User: What is the target, and where does the antibody sit on it?

Model: The target is the bacterial RNA-binding protein KhpA. The site is mostly helical, with hydrophobic side chains and several lysines, and includes a short loop.

User: Here is the target sequence: MVELVEYIAKNLVENPQKVEITSVKEKDELRITLRVEQNDMGKVIGKQGKIAKAIRSILKAVSLKENIKVNLEIEEIK

Here is the starting antibody Fv, numbered sequentially along each chain: VH: QVQLQQSGAELMKPGASVKISCKATGYNFPIAYMAWVKQRPGHGLEWIGEILPLVSQANYNEKFKGKATFTADTSSNTAYMQLSSLTSEDSAVYYCARKSLSSIAYDYWGQGTTLTVSS VL: DIQMTQTTSSLSASLGDRVTISCRASQDIDDDLNWYQQKPDGTVKLLIYYADELESGVPSRFSGSGSGTDYSLTISNLEQEDIATYFCQQGYSDTITFGGGTKLEIK

Folding the sequences together gives this model.
């Protein structure tokens, strides 16, 4: 799951070397945090959040297939 | 250059099944959606659905569930659509079209595959 | 399903003219509206995405406008190569739909 998010993000951003991913398993949920640099936020969120919504939709489809719950947060690297 | 090359025209009898291919070159095939679109005179363009090859996730227009089945082969960068139980209503030109996660629009289209179903 | 209506099915104009093709959605689609050109040989090409964004490599004589339910494609200074059918398409819902198309002919 984390590897899937990493693969997708690195193909969307201008600076894949600045992609950071952390995850925490809470109960029956995997919480993934994707961090990108400021200039790449638009490339992962998209207009009206459309790209972020697409990424979350992919993760939902895979999470159902693997029978786990996944939550994605997208943040700027500080 | 992004290019989508579709398989050739098909002539089929009612009740048969057909598999149309769409070979992609020039981009990272697994990470972009591949859609299928039906065009008949008088019916305009109908979206059949799309598949994301990376995870084999397909989303179908409800009208085509049970009619169309999508697969993708990431080793050959080829998407497939199978149409089952063919009738004359399935006679059309079928297009594949790419939607990358970044573009949110169908920015590249195949040349079309003509399917004729006749008794 | 969101119905996309192009009320003009065919349109004739002269070289050099400005034409406007209309597209109406059955509900607000939040600018998630794309325009495509289908040439007589069947070749399909993206022109405009997200209502008003010009696709790379598309001539600047093409422009898109509108919001909510009402959208337009404008072609200024018509050229012979603009003979085609033009389709709008919404991407707002999970089920993608197209307008019926507007066939453009040059007099």
């Amino acid at each position: 799951m984390v590897e899937l998010v990493e693969y997708i993000a690195k193909n969307l951003v201008e600076n894949p070397q600045k992609v950071e991913i952390t995850s925490v398993k809470e109960k029956d949920e995997l919480r993934i945090t994707l961090r990108v640099e400021q200039n790449d936020m638009g490339k992962v969120i998209g207009k009206q959040g459309k790209i972020a919504k697409a990424i979350r939709s992919i993760l939902k489809a895979v999470s159902l297939k693997e029978n786990i719950k996944v939550n994605l947060e997208i943040e700027e690297i500080k | 250059q992004v290019q989508l090359q579709q398989s050739g025209a098909e002539l089929m009898k009612p009740g048969a099944s057909v598999k149309i291919s769409c070979k992609a070159t020039g981009y990272n095939f697994p990470i972009a959606y591949m859609a299928w679109v039906k065009q008949r005179p008088g019916h305009g363009l109908e979206w059949i659905g799309e598949i994301l090859p990376l995870v084999s996730q397909a989303n179908y227009n409800e009208k085509f569930k049970g009619k169309a089945t999508f697969t993708a082969d990431t080793s050959s960068n080829t998407a497939y659509m199978q149409l089952s139980s063919l009738t004359s209503e399935d006679s059309a030109v079928y297009y594949c079209a790419r939607k990358s996660l970044s573009s949110i629009a169908y920015d590249y289209w195949g040349q079309g595959t003509t399917l004729t179903v006749s008794s | 399903d969101i119905q996309m209506t192009q009320t003009t099915s065919s349109l004739s104009a002269s070289l050099g003219d400005r034409v406007t093709i209309s597209c109406r959605a059955s509900q607000d689609i939040d600018d998630d509206l794309n325009w495509y050109q289908q040439k007589p040989d069947g070749t399909v090409k993206l022109l405009i995405y997200y209502a008003d964004e010009l696709e790379s490599g598309v001539p600047s004589r093409f422009s898109g406008s509108g919001s909510g339910t009402d959208y337009s494609l404008t072609i200024s200074n018509l050229e012979q190569e603009d003979i085609a059918t033009y389709f709008c398409q919404q991407g707002y819902s999970d089920t993608i739909t197209f307008g019926g198309g507007t066939k453009l002919e040059i007099k």

Model: All structures and binding effects discussed here are computed predictions, not measurements.

User: What do heavy-chain Asn28Leu and Tyr33Val do?

Model: Asn28 hydrogen-bonds to target Tyr7 and Asn11, while Tyr33 grazes target Ile58. The design ranks about level with the start, which remains the working design. Leu28 rests against Tyr7 and Val33 makes no lasting contact, so packing may offset the lost hydrogen bonds.

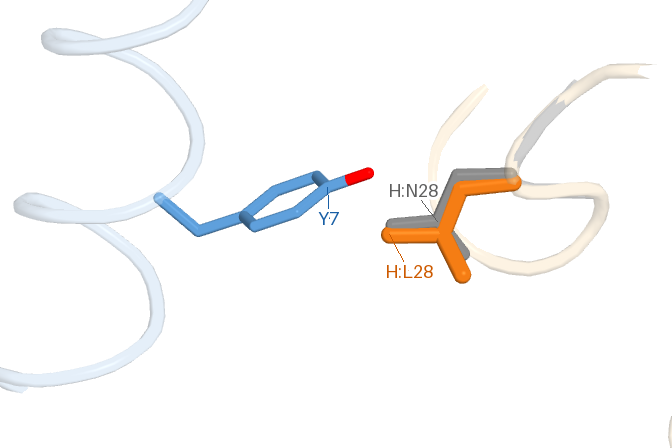
Heavy-chain Asn28Leu appears beside target Tyr7, with the old side chain gray, the new one orange and target residues blue. Each close-up shows one of several predicted models, with close polar atoms joined by dashes; the text follows the consensus of the predictions, so the two can differ.

User: And light-chain Tyr50Arg with Glu53Lys?

Model: Tyr50 lies against target Lys47 and Gln48, and Glu53 forms a salt bridge with Lys47. The modelled interaction gets weaker. No reliable pose emerges, but two positive charges probably suit this lysine-bearing loop poorly.

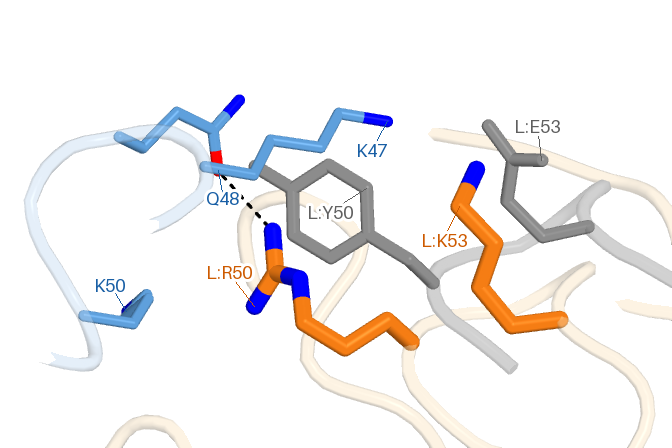
Light-chain Tyr50Arg and Glu53Lys are shown with target Lys47, Gln48 and Lys50.

User: What about heavy-chain Asn28Ser and Leu101Arg, plus light-chain Asp52Trp?

Model: Asn28 bonds to target Tyr7 and Asn11, Leu101 packs against target Ile58, and Asp52 brushes target Lys47. This ranks far worse, with an uncertain pose. A charge against hydrophobic Ile58 is one plausible cause among three changes.

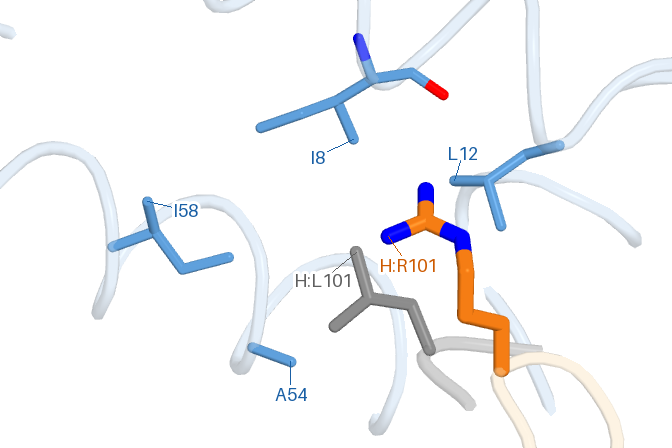
Heavy-chain Leu101Arg is overlaid on the earlier pose near target Leu12 and Ile58.

User: Heavy-chain Lys99Ile and Ile104Met?

Model: Lys99 has no regular target contact, while Ile104 sits against target Lys50 and Ile51. The design scores below the working design. Without a dependable pose, the cause stays open.

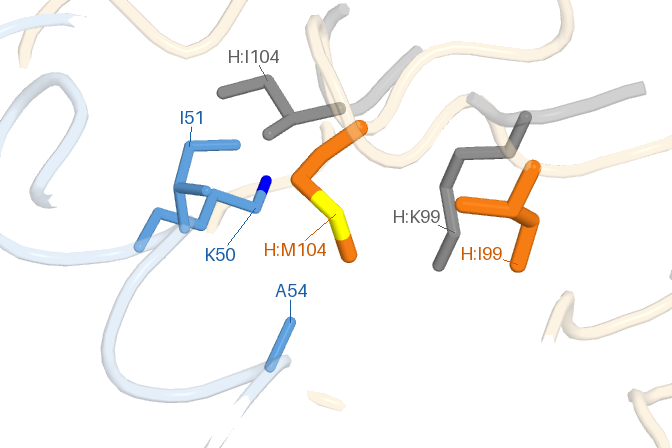
Heavy-chain Lys99Ile and Ile104Met are shown with target Lys50, Ile51 and Ala54.

User: How about heavy-chain Ile31Leu with Leu101Thr?

Model: Ile31 contacts target Tyr7 and Asn11, and Leu101 meets target Ile58. This is expected to be a weaker binder. Its placement is unresolved, though threonine's hydroxyl may be unwelcome on a hydrophobic surface.

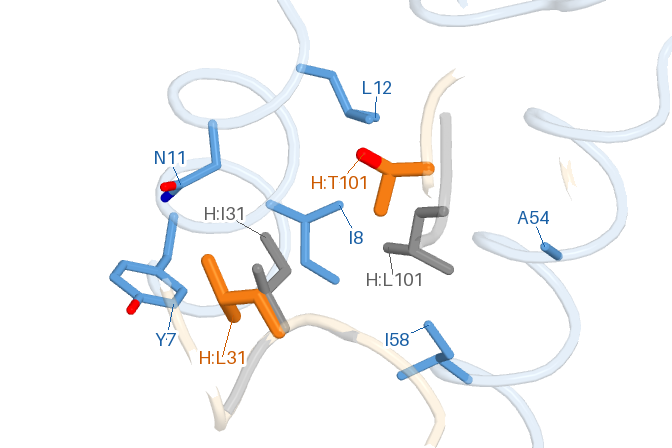
Heavy-chain Ile31Leu and Leu101Thr are overlaid on the earlier pose near target Tyr7, Asn11 and Ile58.

User: And heavy-chain Tyr33Gln with Leu101Val?

Model: Both original residues reach target Ile58, Tyr33 only lightly. The pair ranks far worse and yields no trustworthy pose. Adding a polar amide while shortening the leucine may leave Ile58 poorly covered.

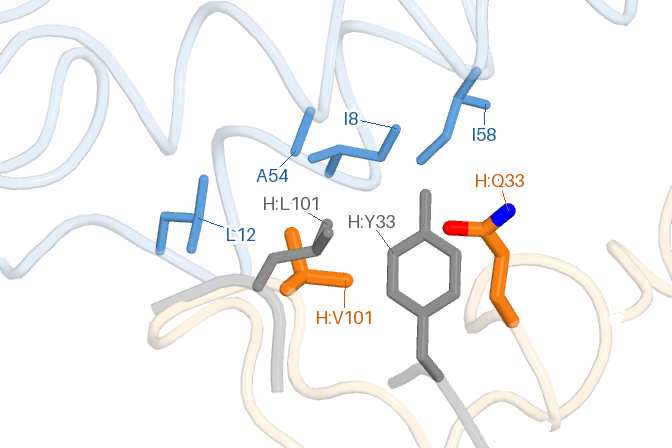
Heavy-chain Tyr33Gln and Leu101Val are shown with target Leu12, Ala54 and Ile58.

User: What follows from heavy-chain Leu101Lys and light-chain Asp30Asn?

Model: Leu101 leans on target Ile58, and Asp30 skims target Gln48. The modelled interaction gets much weaker. The pose is unclear, but as with arginine, a positive charge probably fits this hydrophobic patch badly.

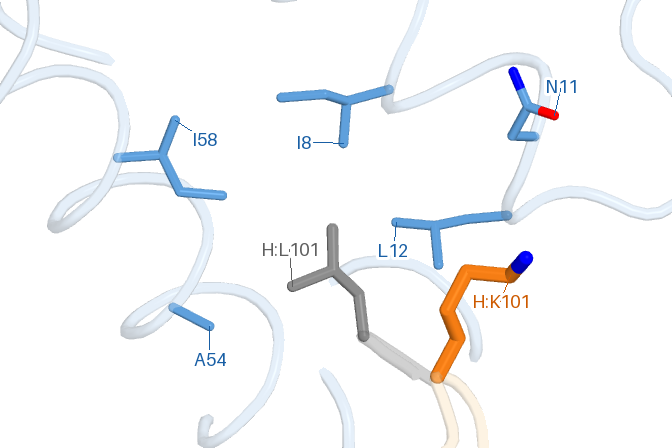
Heavy-chain Leu101Lys is overlaid on the earlier pose near target Leu12 and Ile58.

User: Heavy-chain Asn28Val with light-chain Gly91Asp?

Model: Asn28 hydrogen-bonds to target Tyr7 and Asn11, and Gly91 just reaches target Lys50. The ranking hardly moves, so the working design stays. Val28 packs against Tyr7 and Asp91 forms a salt bridge with Lys50, gains perhaps balanced by lost Asn11 contacts.

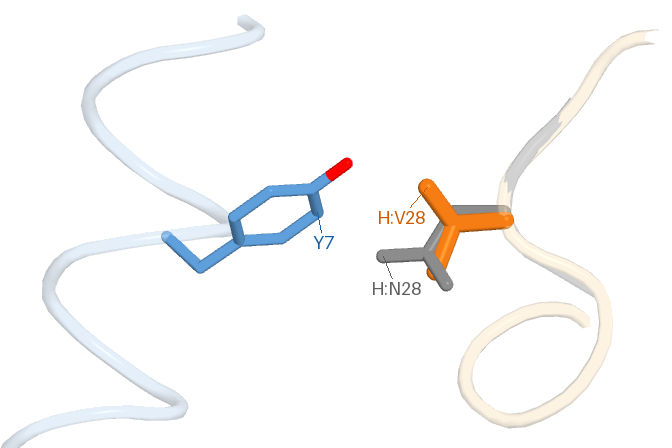
Heavy-chain Asn28Val is shown beside target Tyr7.

User: What about heavy-chain Ile31Asp and Leu101Trp, with light-chain Tyr50Glu?

Model: Ile31 touches target Tyr7 and Asn11, Leu101 target Ile58, and Tyr50 target Lys47 and Gln48. The design scores about level and is not kept. It docks differently: Asp31 meets target Met41 near the like-charged Glu76, Trp101 contacts target Ile45, Ala52 and Ile74, and Glu50 pairs with target Arg56. This says little about tolerance at the original site.

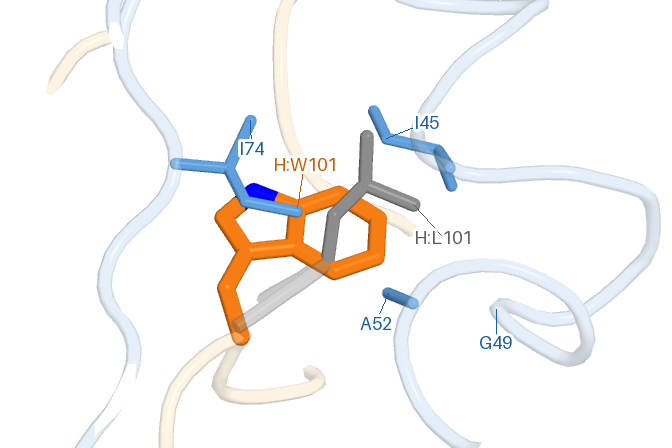
Heavy-chain Leu101Trp is shown with target Ile45, Ala52 and Ile74.

User: And heavy-chain Gln57Glu and Ser100Asn, with light-chain Tyr50Ile?

Model: Gln57 rests on target Ala61, Ser100 has no stable contact, and Tyr50 lies along target Lys47 and Gln48. This ranks better and becomes the working design. Glu57 keeps Ala61, and Asn100 stays off the target. Ile50 packs against target Lys47 and Lys50, with a backbone hydrogen bond to Lys47. Isoleucine may suit the lysines' hydrocarbon stems, though its contribution is not isolated.

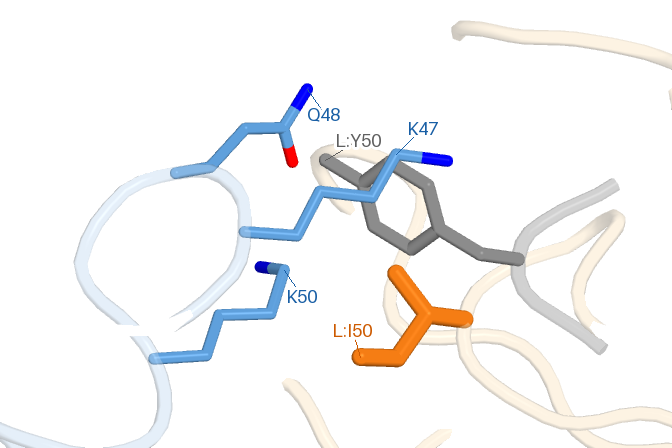
Light-chain Tyr50Ile is shown with target Lys47, Gln48 and Lys50.

User: What happens with heavy-chain Tyr33Phe and Leu101Val?

Model: Tyr33 now brushes target Ser57, Ile58 and Ala61, while Leu101 packs against target Leu12, Ala54, Ile55 and Ile58. The modelled interaction gets stronger, and both substitutions carry forward. Phe33 settles onto Ser57 and Ile58, while Val101 makes only light contacts. Valine fared badly alongside Gln33, so a nonpolar ring at 33 may be the difference, although the backgrounds also differ.

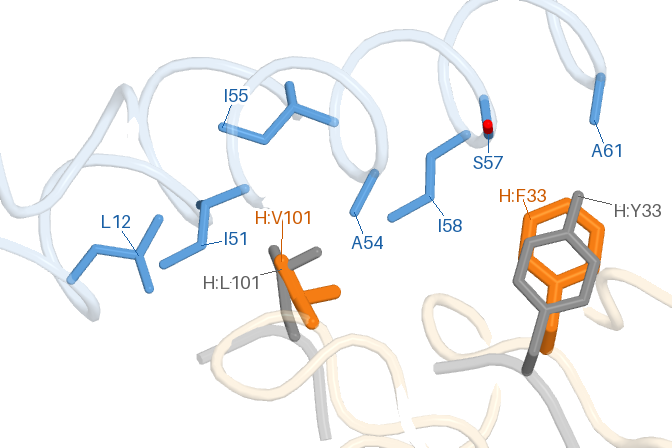
Heavy-chain Tyr33Phe and Leu101Val are shown with target Leu12, Ser57, Ile58 and Ala61.

User: Heavy-chain Leu52Arg with light-chain Asp31Asn?

Model: Leu52 covers target Ile58 and Ala61, and Asp31 hydrogen-bonds to target Gln48. The design scores below the working design. The antibody shifts, leaving Arg52 grazing target Met41 and Gly42 and Asn31 without a lasting partner. The hydrophobic helix face probably disfavors arginine.

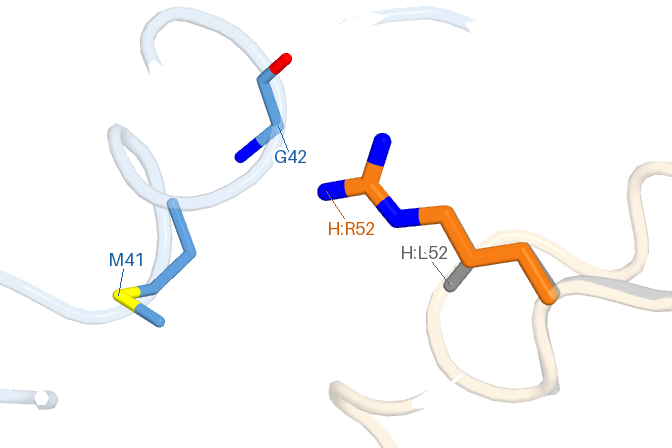
Heavy-chain Leu52Arg is shown with target Met41 and Gly42.

User: How about heavy-chain Ile31Pro and light-chain Glu53Tyr?

Model: Ile31 packs against target Leu4 and Tyr7, and Glu53 pairs with target Lys47. A much weaker binder is expected. No pose is convincing, but proline may distort its loop, and tyrosine cannot supply the salt bridge.

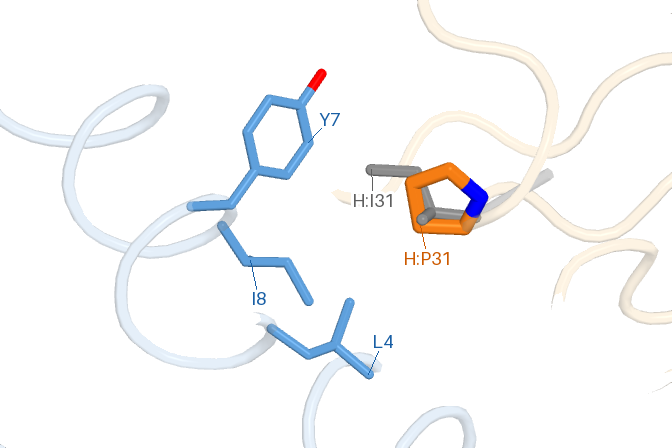
Heavy-chain Ile31Pro is shown with target Leu4, Tyr7 and Ile8.

User: And heavy-chain Phe33Asn and Ser102Asn, with light-chain Ile29Leu?

Model: Phe33 lies on target Ser57 and Ile58, Ser102 skims target Leu12 and Ile51, and Ile29 has no regular contact. This ranks far worse, with no settled pose. Losing the ring's packing is a likely contributor.

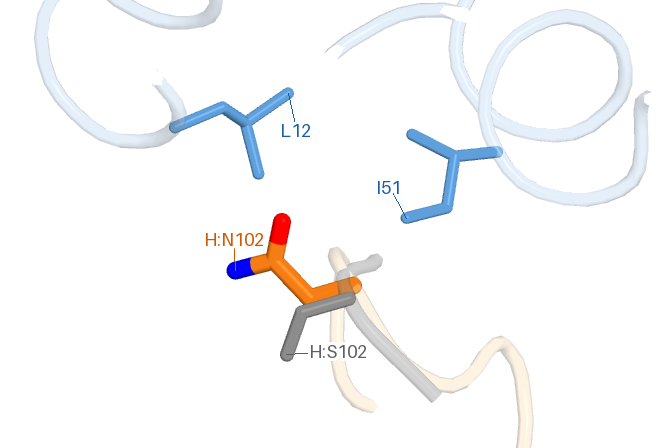
Heavy-chain Ser102Asn is overlaid on the earlier pose near target Leu12 and Ile51.

User: What if heavy-chain Phe33Asn comes with Ser102Thr?

Model: The same contacts are at stake: Phe33 on target Ser57 and Ile58, and Ser102 near target Leu12 and Ile51. The modelled interaction again gets much weaker, and the pose is uncertain. The shared Phe33Asn is the natural suspect, but both designs also enlarge position 102.

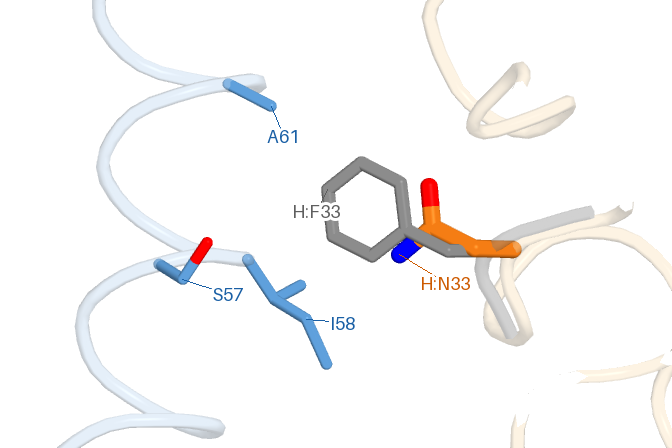
Heavy-chain Phe33Asn is shown with target Ser57, Ile58 and Ala61.

User: What about heavy-chain Ala32Leu and Ile104Pro?

Model: Ala32 makes no consistent contact, and Ile104 rests against target Lys50. The design scores far above the working design and replaces it. Leu32 just reaches target Ile58, and Pro104 keeps Lys50. Heavy-chain Phe33 gains target Ala61, and Val101 gains target Leu12. These modest changes hardly explain so large a gain; proline may stiffen its loop in a useful shape.

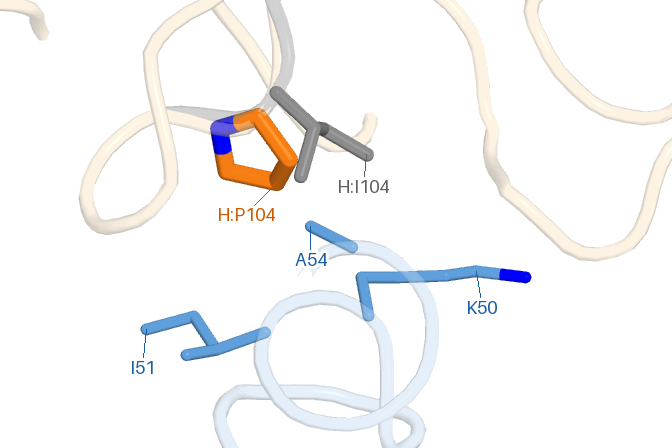
Heavy-chain Ile104Pro is shown with target Lys50, Ile51 and Ala54.

User: Heavy-chain Leu32Met and Phe33Ser, with light-chain Tyr92Phe?

Model: Leu32 grazes target Ile58, Phe33 covers target Ser57, Ile58 and Ala61, and Tyr92 makes a backbone hydrogen bond with target Lys53. It ranks far worse. Met32 and Ser33 lose steady contact, Phe92 only brushes Lys53, and light-chain backbone bonds to target Lys47 and Lys53 disappear. Removing the ring at 33 may loosen the whole interface.

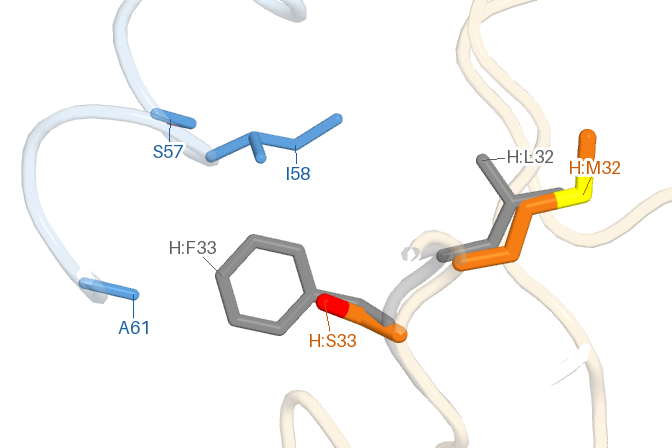
Heavy-chain Leu32Met and Phe33Ser are shown with target Ser57, Ile58 and Ala61.

User: And heavy-chain Phe33Val and Val55Ile, with light-chain Ile50Gln?

Model: Phe33 spans target Ser57, Ile58 and Ala61, Val55 meets target Val62 and Lys65, and Ile50 holds target Lys47 and Lys50. This is expected to be a much weaker binder, with no reliable pose. Valine at 33 was tolerated when it replaced a loosely touching tyrosine, but here it may sacrifice real packing. The other substitutions could also contribute.

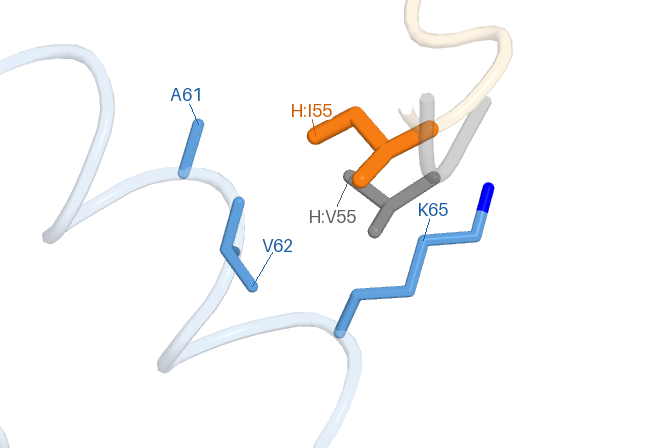
Heavy-chain Val55Ile is shown with target Ala61, Val62 and Lys65.

User: Which design is best overall?

Model: The one carrying heavy-chain Ala32Leu, Tyr33Phe, Gln57Glu, Ser100Asn, Leu101Val and Ile104Pro, plus light-chain Tyr50Ile. It ranks far better than the start, and its interface is confidently predicted.

Its sequence is: VH: QVQLQQSGAELMKPGASVKISCKATGYNFPILFMAWVKQRPGHGLEWIGEILPLVSEANYNEKFKGKATFTADTSSNTAYMQLSSLTSEDSAVYYCARKNVSSPAYDYWGQGTTLTVSS VL: DIQMTQTTSSLSASLGDRVTISCRASQDIDDDLNWYQQKPDGTVKLLIYIADELESGVPSRFSGSGSGTDYSLTISNLEQEDIATYFCQQGYSDTITFGGGTKLEIK

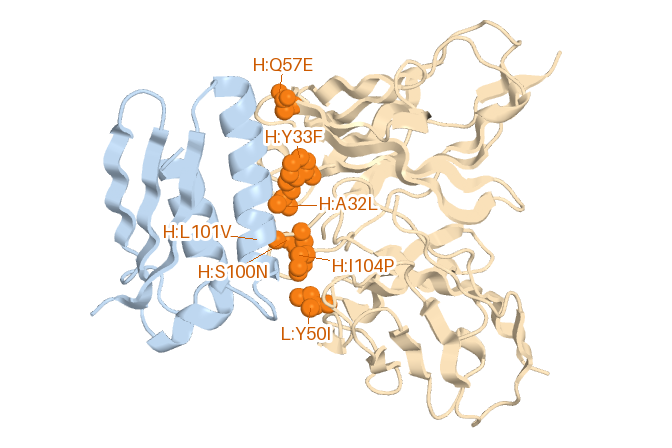
The final complex shows the target in pale blue and the binder in pale orange, with changed side chains as orange spheres.

User: What does this target want from a binder?

Model: The predictions favor nonpolar heavy-chain residues over the helices: Phe33 and Leu52 on target Ile58 and Ala61, Ile31 on Leu4 and Tyr7, Val55 on Val62, and Val101 on Leu12. They also favor heavy-chain Pro104, beside target Lys50, together with Leu32.

In the light chain, they favor acids facing the target's lysines, with Asp30 at Lys50, Asp32 at Lys53 and Asp52 at Lys47. Light-chain Ile50 packs along Lys47 and Lys50, while Gly91 and Tyr92 make backbone bonds to Lys53.

They disfavor positive charges at heavy-chain 52 and 101 or light-chain 50 and 53, and small or polar replacements for heavy-chain Phe33. Because every design combines substitutions, these single-position preferences remain inferences.